The target is a hemerythrin domain-containing protein from Betaproteobacteria, possibly a single domain of it. The site is a largely helical surface, rich in arginine and lysine, together with the loop at the N-terminus.

Target sequence: MKRSFPLIQLSREHHTALVLAKRAGTCVGDAAASAALLSRINSEYAPDLLAHFATEERELPGVVAPIAPSLILRLFNEHSQLRAFLARIHAGDVTALQPFGELLAAHVRFEERELFPCFETTSNN

Starting design, an 85-residue minibinder: GLSYKERAKQILLEILEYYGIQLEDLVDEFEDDEAFDAFLDSVDFEDYPDLVEPYSPEQKAELKADFAAQKERARAYYRAQRAAQ

Backbone model:
Amino acid sequence: MKRSFPLIQLSREHHTALVLAKRAGTCVGDAAASAALLSRINSEYAPDLLAHFATEERELPGVVAPIAPSLILRLFNEHSQLRAFLARIHAGDVTALQPFGELLAAHVRFEERELFPCFETTSNN
Amino acid sequence: GLSYKERAKQILLEILEYYGIQLEDLVDEFEDDEAFDAFLDSVDFEDYPDLVEPYSPEQKAELKADFAAQKERARAYYRAQRAAQ
Repeated sequence: MKRSFPLIQLSREHHTALVLAKRAGTCVGDAAASAALLSRINSEYAPDLLAHFATEERELPGVVAPIAPSLILRLFNEHSQLRAFLARIHAGDVTALQPFGELLAAHVRFEERELFPCFETTSNN
Repeated sequence: GLSYKERAKQILLEILEYYGIQLEDLVDEFEDDEAFDAFLDSVDFEDYPDLVEPYSPEQKAELKADFAAQKERARAYYRAQRAAQ
């Protein structure tokens, strides 16, 4: 099923998140690459990610929670964990990069495979 | 009908469309070769069950090989387009 408004813009933002998640995993053991990625996350990616999380938290629960409250609980829980990783990254903790990337990729897959289809099925009815 | 190669290509294009990306816009959407490679490494057609639901496990195994080949063609396409910049 193709993504429709309002999900298509959120899914567009997910390709950037997947690239970032992969980079965060591949910099393990490379101090210069880790420092560079951490700086780039803080200056470029984090504001967009935080806005992305806020948009999902505003737009999705009203449609999804009446049918599948567990998906919305997972959304907020994983967003809380991702925000905590971003705070560690903001503080300069390069050891947060790998678990941040792992969770971010898994979170995008959760949204694309389970959350967004539930939203589309419910809102198209 | 479409061959498995043609279906694998269509699946890749539909995944890109999930992300709002047209094939001709890849250079605009990805900053360099490494970014596009990272994206392709992060997607597998089995993560999009609505695209593969009608296929048997044997058909999915065949599509998996063809999908990997389509990723390689997409990498080559992206690199050619970037070089033309």

All structures and binding effects described here are computed, not measured. Each design is made from the best so far, the incumbent, and compared with it.

F30Y+E31D+E46G ranks far below the starting design. Binder F30 had rested against target H15 and V19, and binder E31 had formed salt bridges with target R23 and R40, while binder E46 had no steady contact. The mutant cannot be placed reliably on the target. An added hydroxyl, a shorter acid or a looser loop could each be responsible.

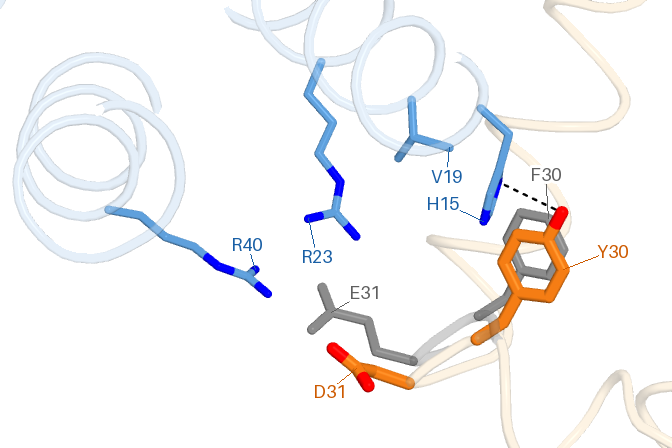
F30Y and E31D near target H15, V19, R23 and R40, with old side chains gray, new ones orange and target residues blue. Throughout, dashed lines are the polar contacts of just the one model drawn; a bond that most other predictions lack is treated as absent in the text.

Y18K scores above the starting design and becomes the incumbent. In the binder's first helix, Y18 had touched target M1 and K2 and hydrogen-bonded to the M1 backbone. The lysine instead sits near the like charge of target R3, while binder D47 gains contact with target R109. These contacts do not readily explain the gain.

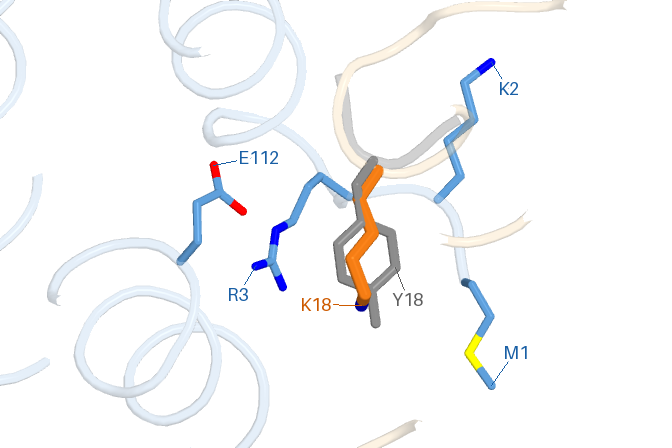
Y18K with target M1, K2, R3 and E112.

E14I is disfavored by the calculation. Binder E14, in the same helix, only grazed target M1, and isoleucine finds no steady partner. Binder D47 and P49 also lose packing against target R109 and R113, respectively. Removing an acid near a basic surface may be the cost.

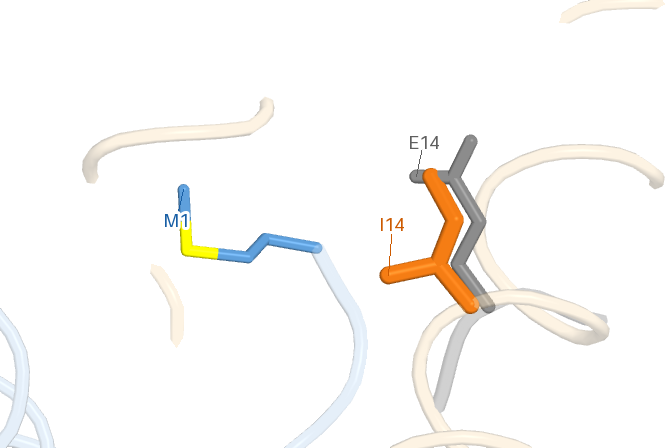
E14I beside target M1.

I21V+D32E+E34Q ranks much lower, and its placement is uncertain. Binder I21 had leaned on target H15, and binder D32 and E34 had both paired with target R23. The mutations shrink a hydrophobic contact, lengthen one acid and neutralize another, so their effects cannot be separated here.

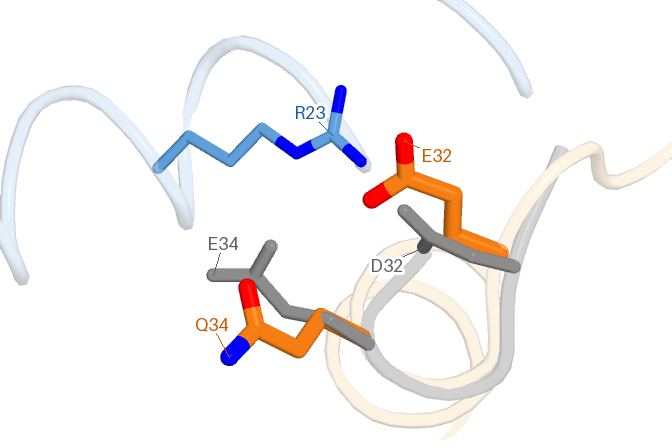
D32E and E34Q by target R23, with the variant laid onto the earlier design's pose.

K18Y+Y19R+E46D is far inferior by the score, with no dependable binding mode. Binder Y19 had nestled among target H14, H15, L18 and E112, whereas binder E46 merely brushed target R113. Since the starting design tolerates tyrosine at 18, suspicion falls on swapping the well-packed ring at 19 for a positive charge, though that mutation is not isolated.

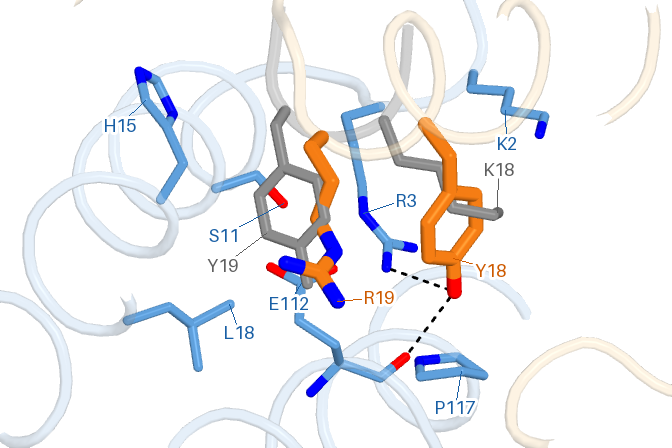
Y19R and K18Y with target K2, R3, S11, H15, L18, E112 and P117.

E31M is predicted to be strongly deleterious. This binder loop glutamate had bridged target R23 and R40, and with methionine the model no longer settles on a complex. An uncharged side chain cannot form those salt bridges, which suggests that they anchor this end of the interface.

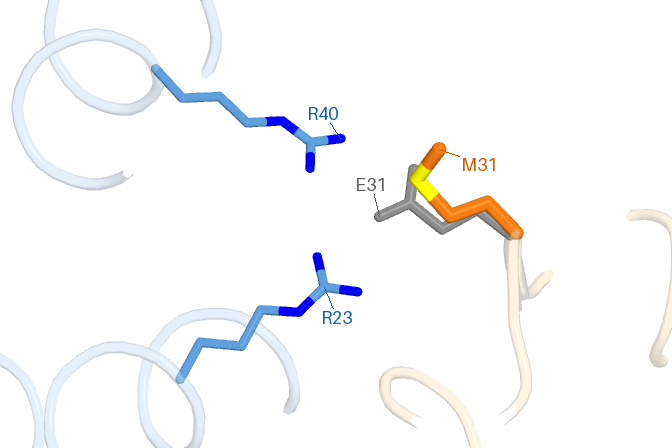
E31M by target R23 and R40, with the variant overlaid on the earlier design's pose.

A38T scores far below the incumbent. Binder A38, in the third helix, had fitted against target V19 and K22, but the mutant has no trustworthy placement. Threonine is polar and branches next to the backbone, which may suit neither the helix nor this close contact.

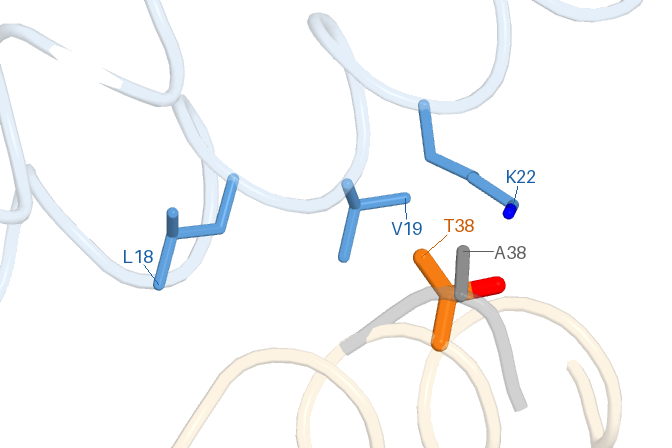
A38T with target L18, V19 and K22.

S42Y ranks lower. Binder S42 touched target L18, and the tyrosine also reaches target K22 and A105. Nearby, binder A35 replaces A38 against target V19, and binder D41 pairs with target K22, but binder D47 and P49 lose packing against target R109 and R113. The bulky ring may shift the third helix at the following loop's expense.

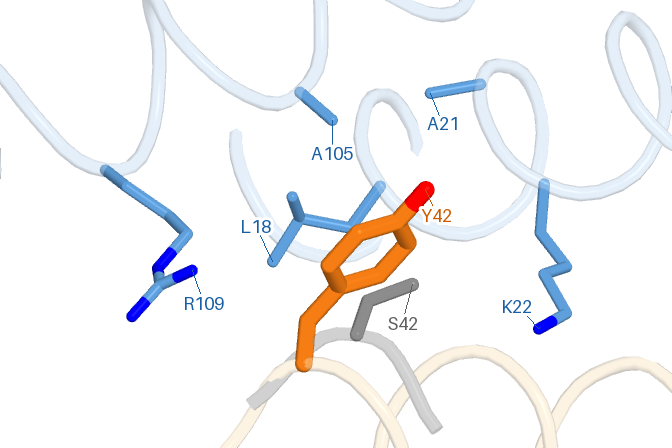
S42Y among target L18, A21, K22, A105 and R109.

D50M is heavily disfavored, leaving the binder's position unresolved. Binder D50, in the fourth helix, had only marginal contact with target M1, too little to explain such a drop. Its charge or its role in the binder's own fold may matter.

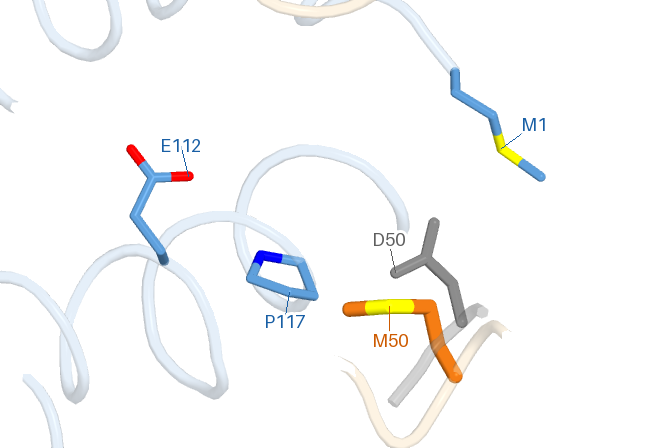
D50M near target M1, E112 and P117, with the variant set on the earlier design's pose.

A38F is favored by the calculation and joins Y18K in the incumbent. Where the binder's alanine met target V19 and K22, phenylalanine extends to target R23 and T26 as well, although binder D47 loses packing against target R109. A flat ring can lie along the hydrocarbon stems of lysine and arginine. Threonine's problem here was therefore probably shape or polarity rather than size.

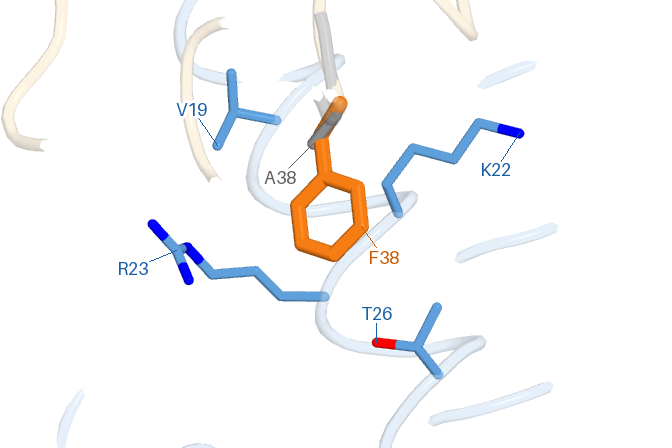
A38F with target V19, K22, R23 and T26.

F39M ranks far lower. The neighboring binder F39 covered target H15 and L18, but methionine keeps only H15. Binder E29 also loses a backbone hydrogen bond to target H15, and binder F30 loses target V19. The rigid ring seems to support this cluster in a way that a flexible chain cannot.

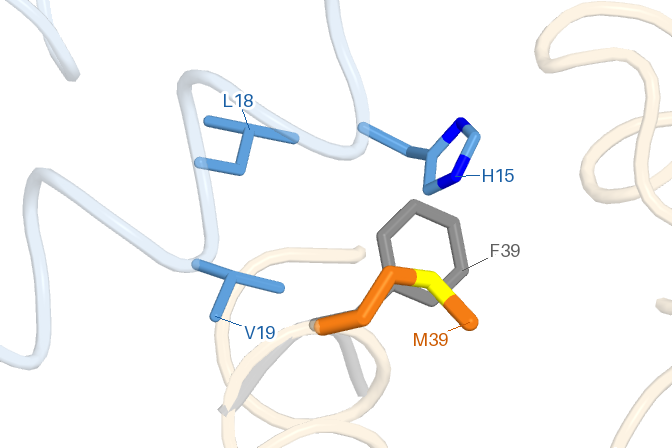
F39M facing target H15, L18 and V19.

Y4F+E17D+G20D is superior by the score, and all three mutations are carried forward. Binder position 4 has no steady target contact before or after. Binder E17 simply touched target K2, whereas D17 forms a salt bridge with it, contacts target M1 too and hydrogen-bonds to both backbones. Binder G20 hardly reached target R12, whereas D20 pairs with target K2 and R12, lies against I8 and R12, and makes a backbone hydrogen bond to R12. The aspartates plausibly complement this basic patch, but this design cannot apportion the credit.

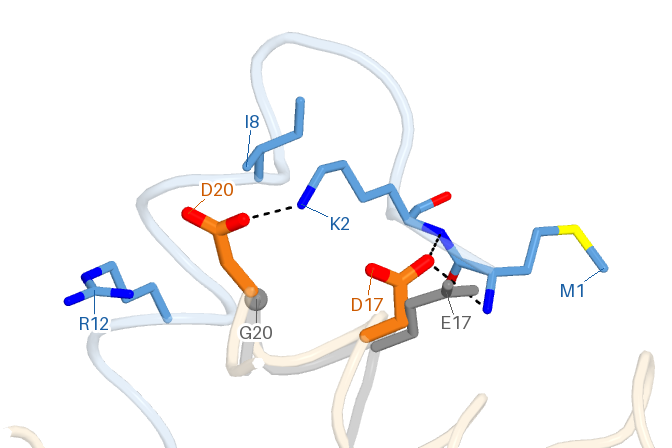
G20D and E17D with target M1, K2, I8 and R12.

K18Y+F38N+L51N scores well below the incumbent, and no convincing complex emerges. Binder K18 had lain against target R3, binder F38 had covered target K22, R23 and T26, and binder L51 had no steady target contact. The mutations undo an earlier gain, replace a ring with a small polar group and may disturb the fold; any of these could contribute.

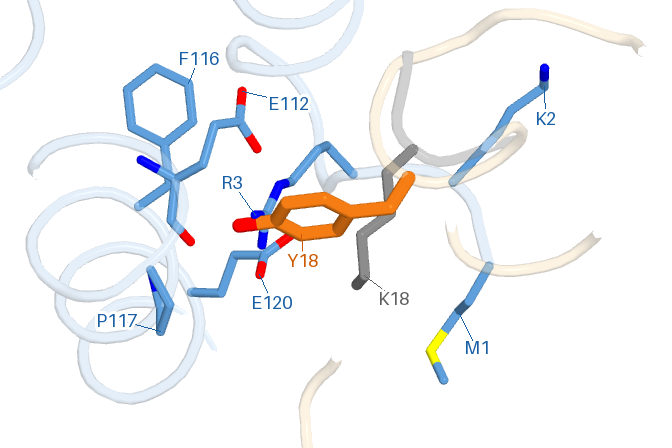
K18Y near target M1, K2, R3, E112, F116, P117 and E120, with the variant laid onto the earlier design's pose.

E34Q is predicted to be roughly neutral and is not kept. The salt bridge from binder E34 to target R23 becomes a hydrogen bond, and binder F38 takes over contact with target V19 from A35. With binder E31 and D32 already serving that arginine, a third charge appears dispensable. The earlier triple containing E34Q thus more likely suffered from I21V or D32E, although its background differed.

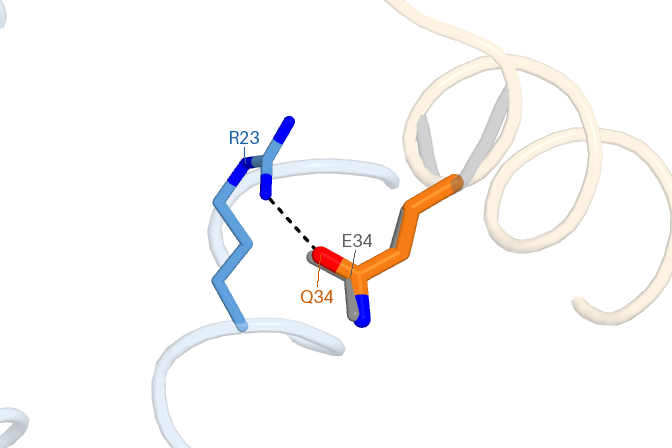
E34Q beside target R23.

D47A is far inferior by the score. This binder loop aspartate had formed salt bridges with target R109 and R113, and alanine retains only a nonpolar contact with R113. As at binder position 31, an acid shared between two arginines appears hard to spare.

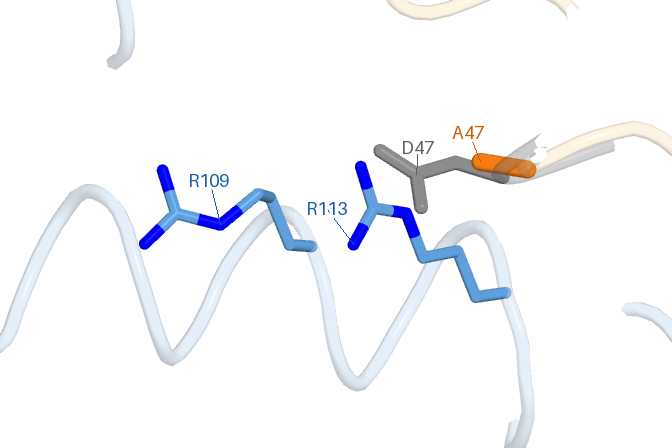
D47A with target R109 and R113.

E14L+D47I+Y48R ranks much lower, without a reliable placement. It removes the same salt bridges from binder D47, which could be explanation enough. However, it also replaces binder E14, which skimmed target M1, and puts a positive charge at binder Y48, which lightly touched target R3 and E112.

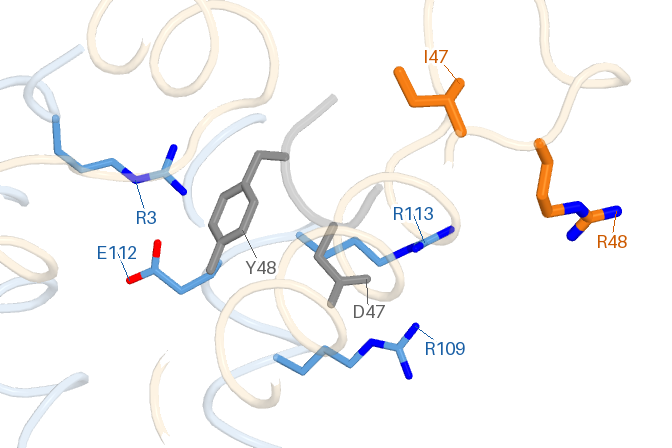
D47I and Y48R near target R3, R109, E112 and R113, with the variant overlaid on the earlier design's pose.

D20G scores below the incumbent. Restoring the binder's glycine keeps the backbone hydrogen bond to target R12 but gives up the salt bridges to target K2 and R12 and the packing against I8 and R12. Binder D17 loses its hydrogen bond to the target K2 backbone, while binder K18 gains one to target M1. This reversal shows that D20 contributes to the predicted binding, while leaving the value of Y4F and E17D open.

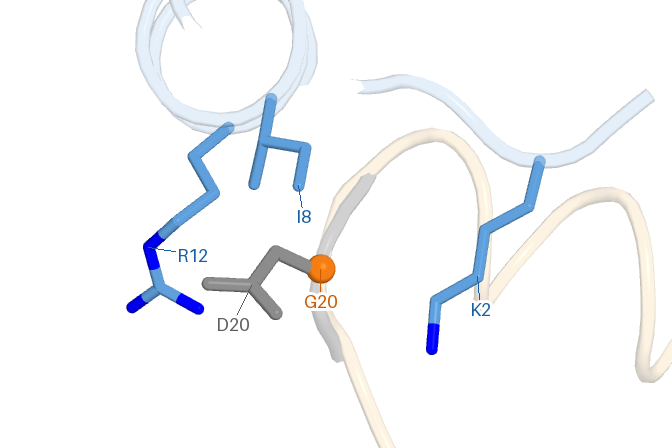
D20G with target K2, I8 and R12.

K18L+Y19E+F30I is predicted to be severely deleterious, and its binding mode is unclear. Binder K18 had touched target R3, and binder Y19 and F30 had both met target H15, with Y19 also reaching target H14, L18 and E112, and F30 target V19. Losing two central rings and placing an acid near target E112 are plausible causes, though neither is tested alone.

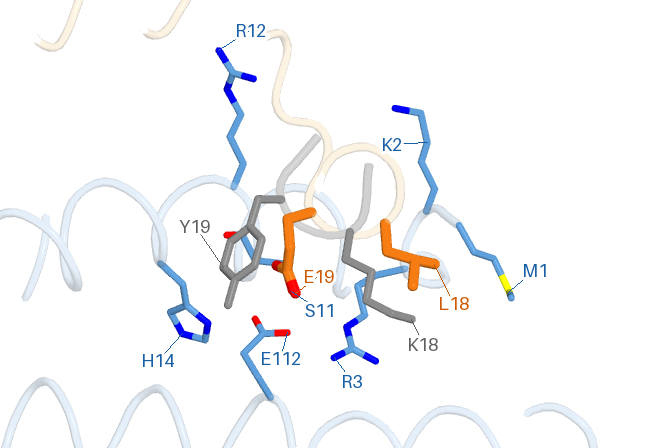
Y19E and K18L near target M1, K2, R3, S11, R12, H14 and E112, with the variant set on the earlier design's pose.

The best design overall carries Y4F+E17D+Y18K+G20D+A38F. It ranks far above the start, and its interface is predicted with confidence.

Final sequence: GLSFKERAKQILLEILDKYDIQLEDLVDEFEDDEAFDFFLDSVDFEDYPDLVEPYSPEQKAELKADFAAQKERARAYYRAQRAAQ

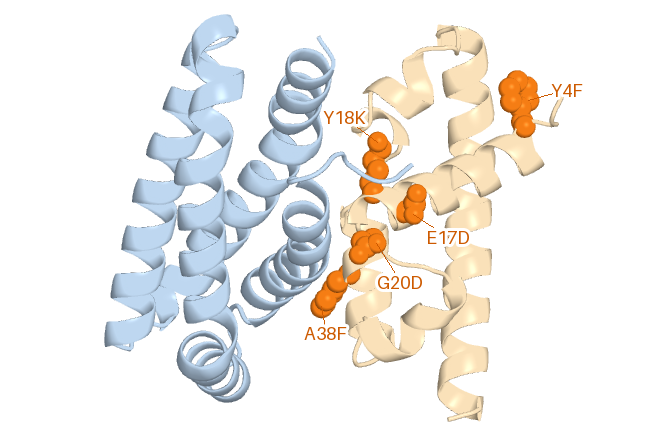
The final complex, with the target pale blue, the binder pale orange and side chains that differ from the start as orange spheres.

Against this target, the predictions favor an aromatic center surrounded by acids. Binder Y19, F30 and F39, helped by I21, cover the patch around target H15, L18 and V19, with the evidence firmest for F39. Binder F38 extends that cover over target K22, R23 and T26. The acids best supported by single mutations each engage two basic residues: binder D20 with target K2 and R12, binder E31 with target R23 and R40, and binder D47 with target R109 and R113. Binder position 34 accepts glutamine, and position 18 does better with lysine than tyrosine for unclear reasons.

The calculations argue against neutralizing those bridging acids, and against threonine at binder position 38, methionine at 39 or tyrosine at 42. They also disfavor hydrophobic replacements for binder E14 and D50, even though both make little direct contact with the target.